Side-chain edits in a minibinder designed against an acyl-CoA thioesterase

The target was an acyl-CoA thioesterase from Pseudomonadota.

Target sequence: MNLLLRYLILCLMLKSDKAKSSKPSYSDAIIRHYRILPHDMGFRHHVPNYRYLSFIELNIQQWLMQQRPTDKLGWVIASQQLTYIKESFLFDKLALRSQLLAWDKKYLYFRHEFWVKNDLNVVALTKIVLMLDGQVQPTSVIVQQDEQAHPVIKTWQDNLNEIKKLTPIK

Starting binder sequence: SKEKEKKIAKILAEIFKAERKEMKLMEEFEEQNYGSGDEEEAEKQMEEIMAAYEEVMAKVDELEEIAAQ

Predicted starting complex, target first:
Amino acid sequence: MNLLLRYLILCLMLKSDKAKSSKPSYSDAIIRHYRILPHDMGFRHHVPNYRYLSFIELNIQQWLMQQRPTDKLGWVIASQQLTYIKESFLFDKLALRSQLLAWDKKYLYFRHEFWVKNDLNVVALTKIVLMLDGQVQPTSVIVQQDEQAHPVIKTWQDNLNEIKKLTPIK
Amino acid sequence: SKEKEKKIAKILAEIFKAERKEMKLMEEFEEQNYGSGDEEEAEKQMEEIMAAYEEVMAKVDELEEIAAQ
Repeated sequence: MNLLLRYLILCLMLKSDKAKSSKPSYSDAIIRHYRILPHDMGFRHHVPNYRYLSFIELNIQQWLMQQRPTDKLGWVIASQQLTYIKESFLFDKLALRSQLLAWDKKYLYFRHEFWVKNDLNVVALTKIVLMLDGQVQPTSVIVQQDEQAHPVIKTWQDNLNEIKKLTPIK
Repeated sequence: SKEKEKKIAKILAEIFKAERKEMKLMEEFEEQNYGSGDEEEAEKQMEEIMAAYEEVMAKVDELEEIAAQ
């Protein structure tokens, strides 16, 4: 399984890094490189659009593992937005740059950039909820202030609220 | 050139072979350790998987060097 393999590799690398370096701040960018391998590909000549979601999950998982007060603290995606600018191909080395951009009492909001050399190929936003034993946890278990706003996130939330008002498709 | 094309074809074959080995080791790990198996054996298998992963990465780096010549 593609994601399970990359998750195992992530866990092994973080175990080694934890022994060697200090804990980063929750505001520090997470930068990981993902070499596109045959098991990342679909049936087309480029990286499938759904594959980028897997890499985002690995970056967020690293952030959480470095910031969580307990190994039992998990997370779930509440919403995600991706914009595909350029295609990536087999054996490309993707640099995924992720950073906590904003938060309120319930939600954490990340921005993500996928780079191949000097080309920005994909940008994304991810909204997550922290979870412990099936219960939503406040963001204050990690972040110091109750809220950090950002105009990009405010606009995105307004759009999501308008989406919730739509009449269900029959 | 034909020499460069032959080197690329050879390293591609080596990459796919190394990739199949990595994936097979991962499948064996899933079958034997799903549901909590022998801890010492699991650690040995994880070391083998990591080594296979590193071999694949090194060969892809080699491909990139050849392509840049």

All structures and binding effects described here were computed, and none was measured.

The E30D edit left predicted binding about where it was. E30, in helix 1 of the binder, had rested against target L4, whereas the shorter aspartate only grazed target M1 and L4. Close packing at this position seemed to matter little, and the starting design remained the baseline.

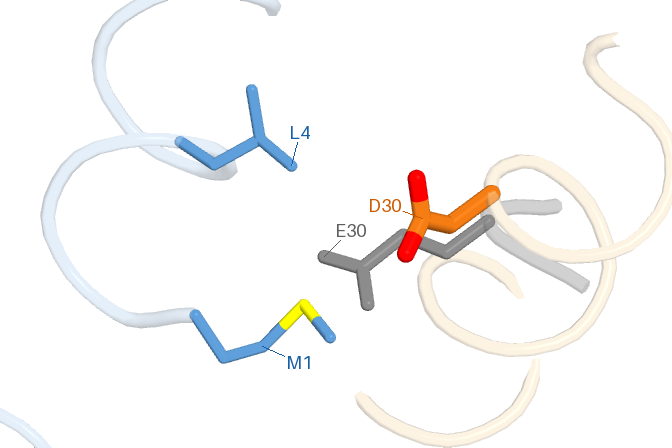
Binder edit E30D beside target M1 and L4, with the old side chain in gray, the new one in orange and target residues in blue. Dashes in these pictures mark polar contacts in a single prediction; the text counts only contacts that most of the models share.

A variant combining M23D, D61Q and E64Q was predicted to bind less strongly than the baseline and was dropped. Binder M23 had lain against target H39, while D61 and E64 in helix 2 had formed salt bridges with target R35. The variant could not be placed reliably on the target. Lost nonpolar packing and lost charge pairing were both plausible causes.

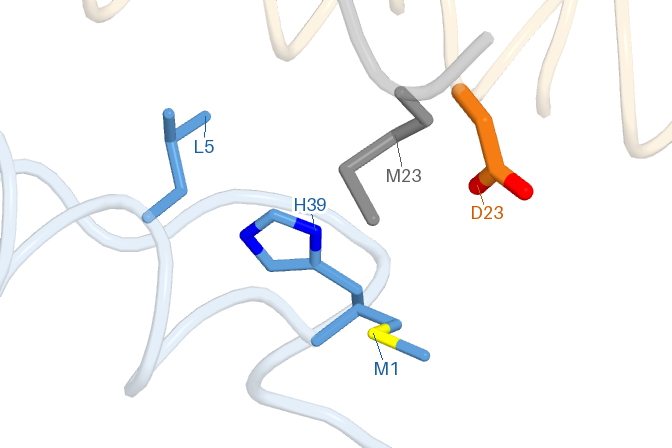
Binder edit M23D with target M1, L5 and H39.

Under E22Q, E30N and I49V together, predicted affinity went down, and the baseline stood. The original binder residues had contacted target L5, L4 and L8, respectively, all on one helix. No dependable bound structure emerged, and the decline could not be assigned to any one edit.

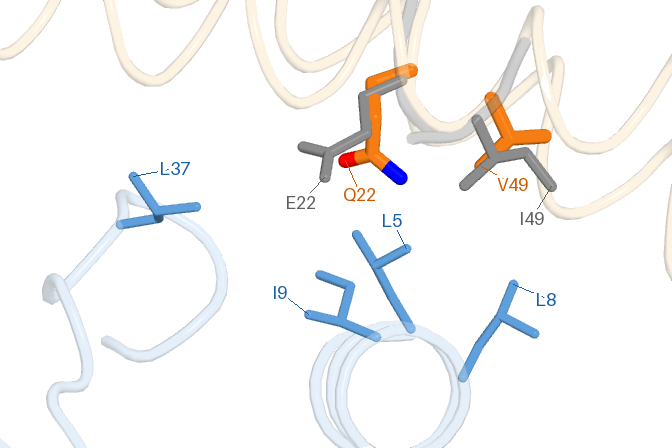
Binder edits E22Q and I49V with target L5, L8, I9 and L37.

The M46V edit lowered predicted binding sharply and was rejected. M46, in binder helix 2, had reached target L8 and L12, but the variant's binding mode was uncertain. Valine is shorter, branches near the backbone and favors helices less, so either reduced reach or a less stable helix might have been responsible.

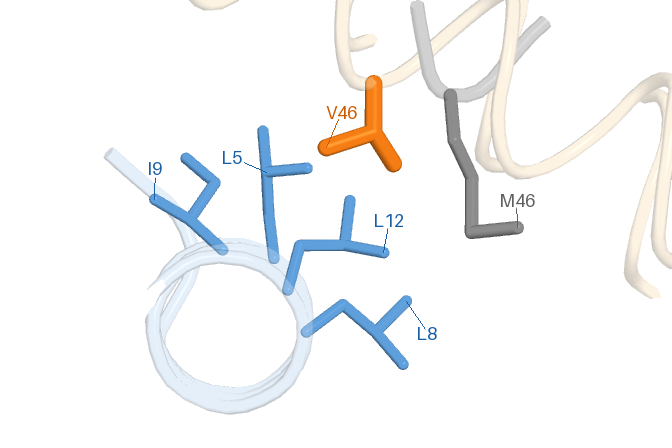
Binder edit M46V with target L5, L8, I9 and L12.

The E19M variant was expected to bind more weakly than the baseline and was set aside. E19, in binder helix 1, had sat against target P38 and H39, and methionine gave no trustworthy pose. The result suggested that this site preferred a polar or acidic group.

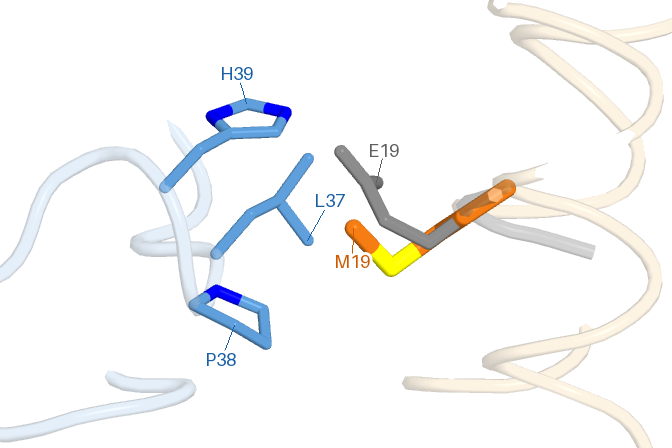
Binder edit E19M with target L37, P38 and H39.

Under E64Q alone, computed affinity fell, and the edit was not kept. Glutamine preserved the size of binder E64 but lacked the charge that had paired with target R35. Although the variant's contacts could not be established, this pointed to a role for the negative charge.

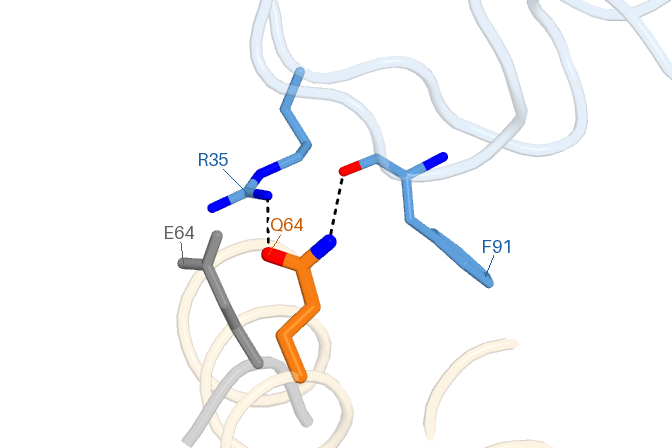
Binder edit E64Q with target R35 and F91.

The E19D edit raised predicted binding and entered the baseline. Aspartate kept the contacts with target P38 and H39 and added a hydrogen bond to the H39 backbone, while binder I15 gained contact with target P38. The shorter acid probably placed its carboxylate better and let helix 1 settle closer. The methionine tried earlier could not have offered a comparable hydrogen bond.

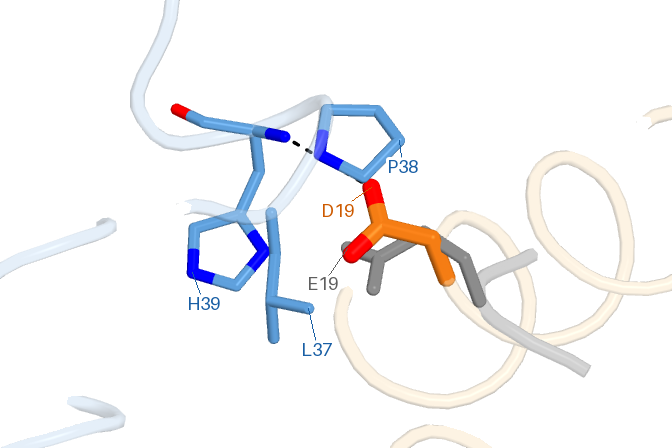
Binder edit E19D with target L37, P38 and H39.

A variant carrying I15E, E22Q and E27R was predicted to bind far less strongly than the new baseline and was discarded. Binder I15 had contacted target P38 and F91, E22 had met target L5, and E27 had met target M1. Putting a charge against proline and phenylalanine may have been costly, but with three edits and no reliable pose, the cause stayed open.

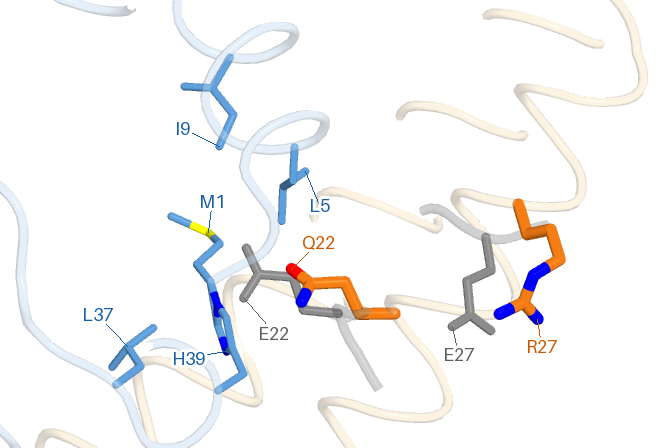
Binder edits E22Q and E27R with target M1, L5, I9, L37 and H39.

Under E22M, modelled affinity rose, and the edit joined E19D in the baseline. Both the old and new side chains in binder helix 1 lay against target L5. With the partner unchanged, the gain presumably came from chemistry, since methionine can cover a leucine without drawing a charged group out of water.

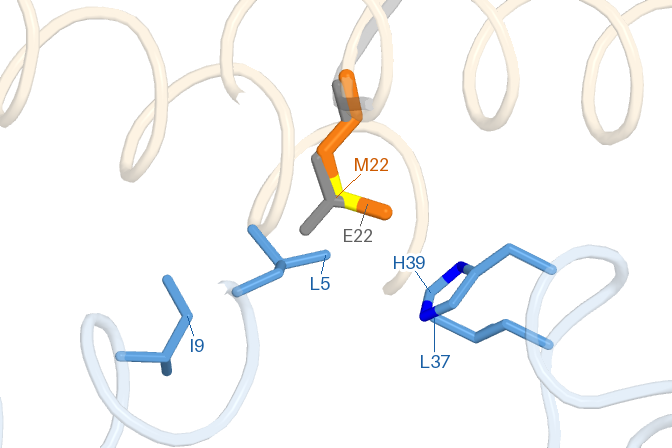
Binder edit E22M with target L5, I9, L37 and H39.

The E43F edit made little difference to predicted binding and was not adopted. Neither side chain at this position in binder helix 2 made lasting contact with the target. Binder M46 lost its contact with target L12, apparently at little cost.

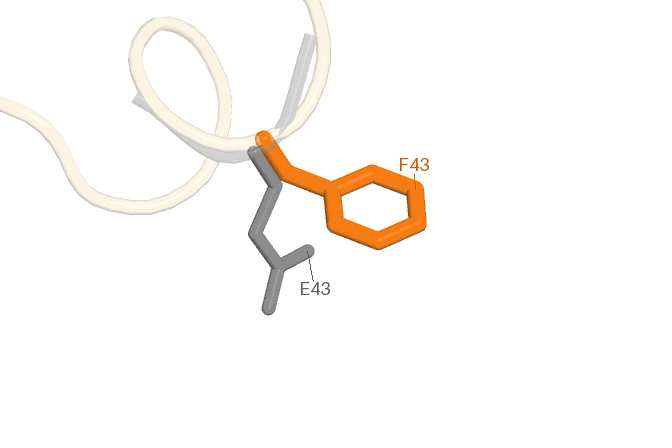
Binder edit E43F, with no target residue near enough to draw.

The E64D variant was computed to bind about as strongly as the baseline, which was retained. Aspartate preserved the salt bridge to target R35. Binder D61 lost its own bridge to that arginine, while binder M57 gained contact with target L37. Taken with E64Q, this suggested that charge mattered more than length at position 64.

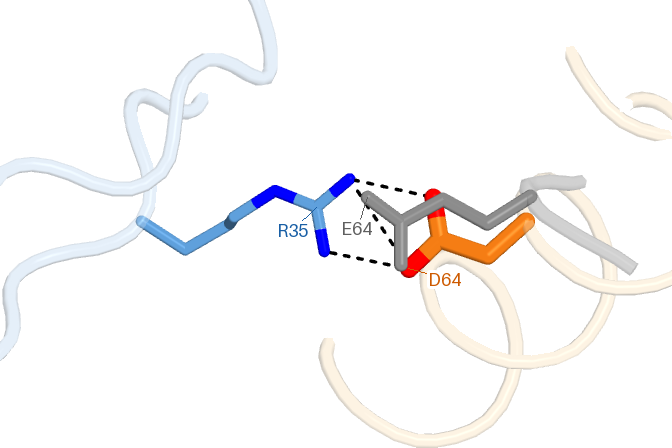
Binder edit E64D with target R35.

Under L12N, predicted affinity held roughly steady, and the baseline was unchanged. The binder's L12, in helix 1, had leaned on target F91, which asparagine only brushed. Binder M46 also lost contact with the target's L12. Neither contact appeared essential.

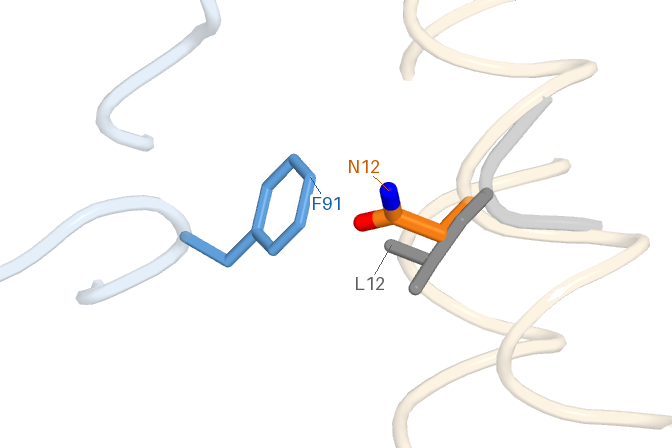
Binder edit L12N with target F91.

The V60E edit reduced predicted binding greatly and was rejected. V60, in binder helix 2, had nestled against target R35 and F91. Glutamate kept both partners, reached target L37 and formed a salt bridge with R35, and binder M57 also met L37. These added contacts did not explain the loss. Burying a carboxylate beside leucine and phenylalanine may have cost more than the salt bridge returned.

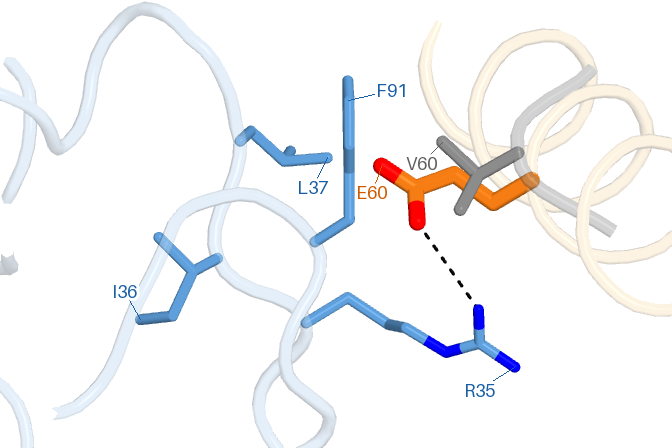
Binder edit V60E with target R35, I36, L37 and F91.

The I49F variant was predicted to bind less strongly than the baseline and was not carried forward. I49, in binder helix 2, had touched target L8, whereas phenylalanine met target L5 and I9 instead. Binder M57 again gained target L37. The larger ring may have fitted less comfortably against the target helix, despite being nonpolar.

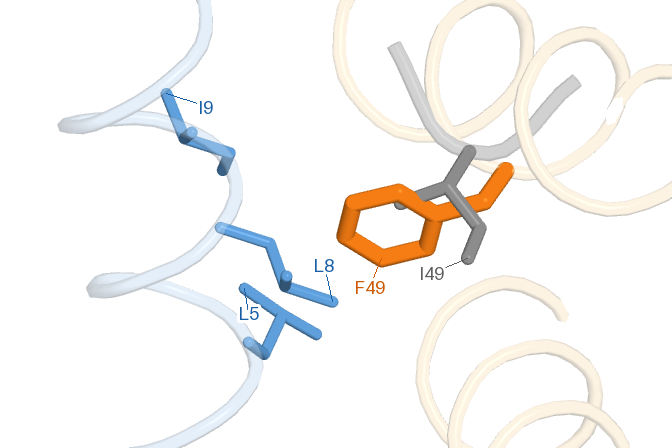
Binder edit I49F with target L5, L8 and I9.

Under E64L, expected affinity dropped steeply, and the baseline kept E64. Leucine could not form the salt bridge with target R35, and the variant had no well-defined placement. The series at this position was consistent with a preference for an acid, as aspartate was tolerated and both uncharged replacements were unfavorable.

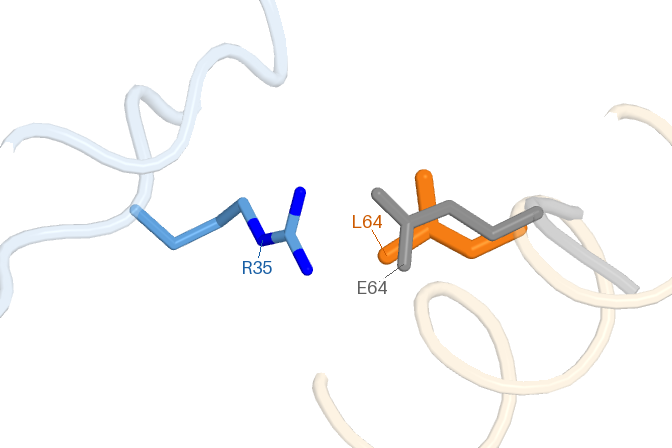
Binder edit E64L with target R35, shown with the variant superimposed on the earlier design's pose.

The combined edits M26V, M57L and A67K increased predicted binding, and all three entered the baseline. In binder helix 1, M26 had contacted target L4, L5 and L8, whereas V26 contacted target M1, L4 and L5. Target L8 gained binder F29 as a partner and lost binder I49. In helix 2, L57 lay against target R35 as methionine had, and position 67 had no persistent target contact before or after. Repacking around V26 was a possible explanation, but no edit was tested alone.

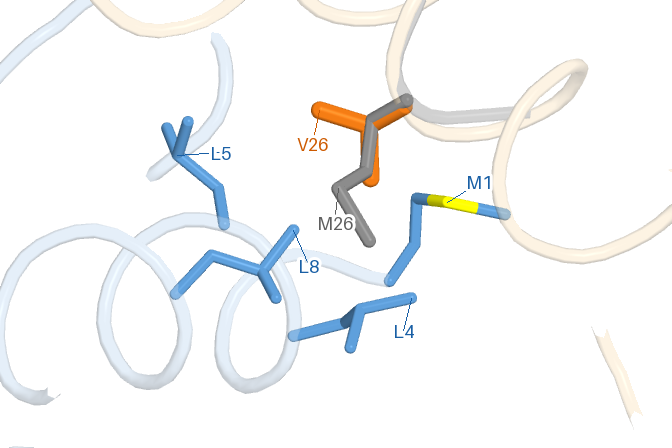
Binder edit M26V with target M1, L4, L5 and L8.

The L63V variant was modelled as binding about as strongly as this baseline and was not adopted. L63, in binder helix 2, had reached target F91, while valine made no consistent contact. Other binder residues around F91, including I15 and V60, may have covered the ring sufficiently.

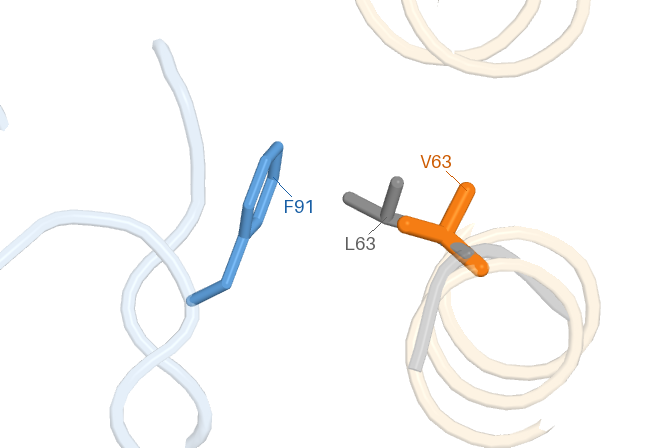
Binder edit L63V with target F91.

Under N33Y, predicted affinity stayed about level, and the baseline stood. Neither residue at this position in binder helix 1 engaged the target steadily. The contact between binder M46 and target L12 once more disappeared without an evident penalty.

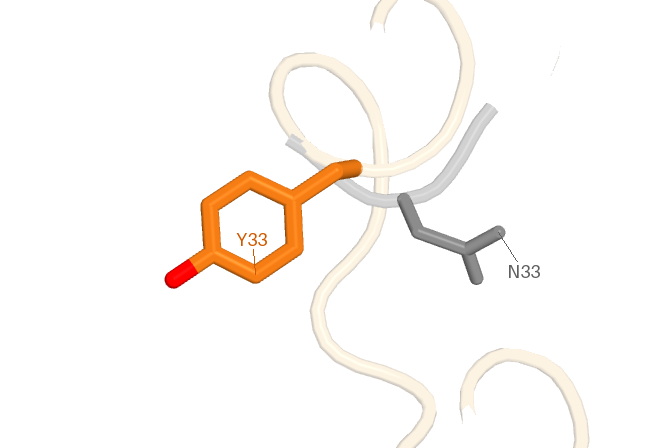
Binder edit N33Y, with no target residue near enough to draw.

The best design carried E19D, E22M, M26V, M57L and A67K. It was predicted to bind far better than the starting design, and its interface was modelled with confidence.

Final binder sequence: SKEKEKKIAKILAEIFKADRKMMKLVEEFEEQNYGSGDEEEAEKQMEEIMAAYEEVLAKVDELEEIKAQ

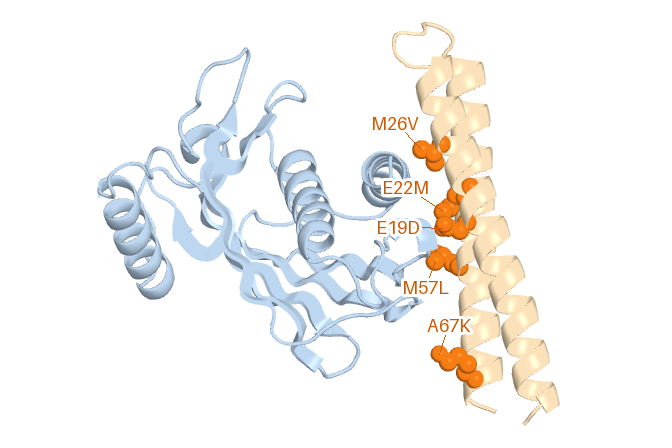
The whole final complex, with the target in pale blue, the binder in pale orange and side chains that differ from the start as orange spheres.

Overall, the predictions favored nonpolar cover for the target's N-terminal M1, L4, L5, L8, I9 and L12, supplied mainly by binder M22, M23, V26, F29, M46, M50 and Y53. Methionine was preferred to glutamate at position 22 and strongly preferred to valine at 46, although its contact with target L12 seemed dispensable. V26, L57 and K67 were supported only as a group. At target P38 and H39, the favored residue was a short, hydrogen-bonding acid, binder D19, flanked by nonpolar I15, F16 and M23.

Around target R35 and F91, the predictions favored nonpolar valine at binder position 60 and an acid at 64, even though only D61 retained a salt bridge to R35 in the final model. Binder positions 12, 30, 33, 43 and 63 tolerated the single edits tried without benefiting. The changes to avoid were an acid at 60, an uncharged residue at 64, methionine at 19, valine at 46 and a bulky ring at 49.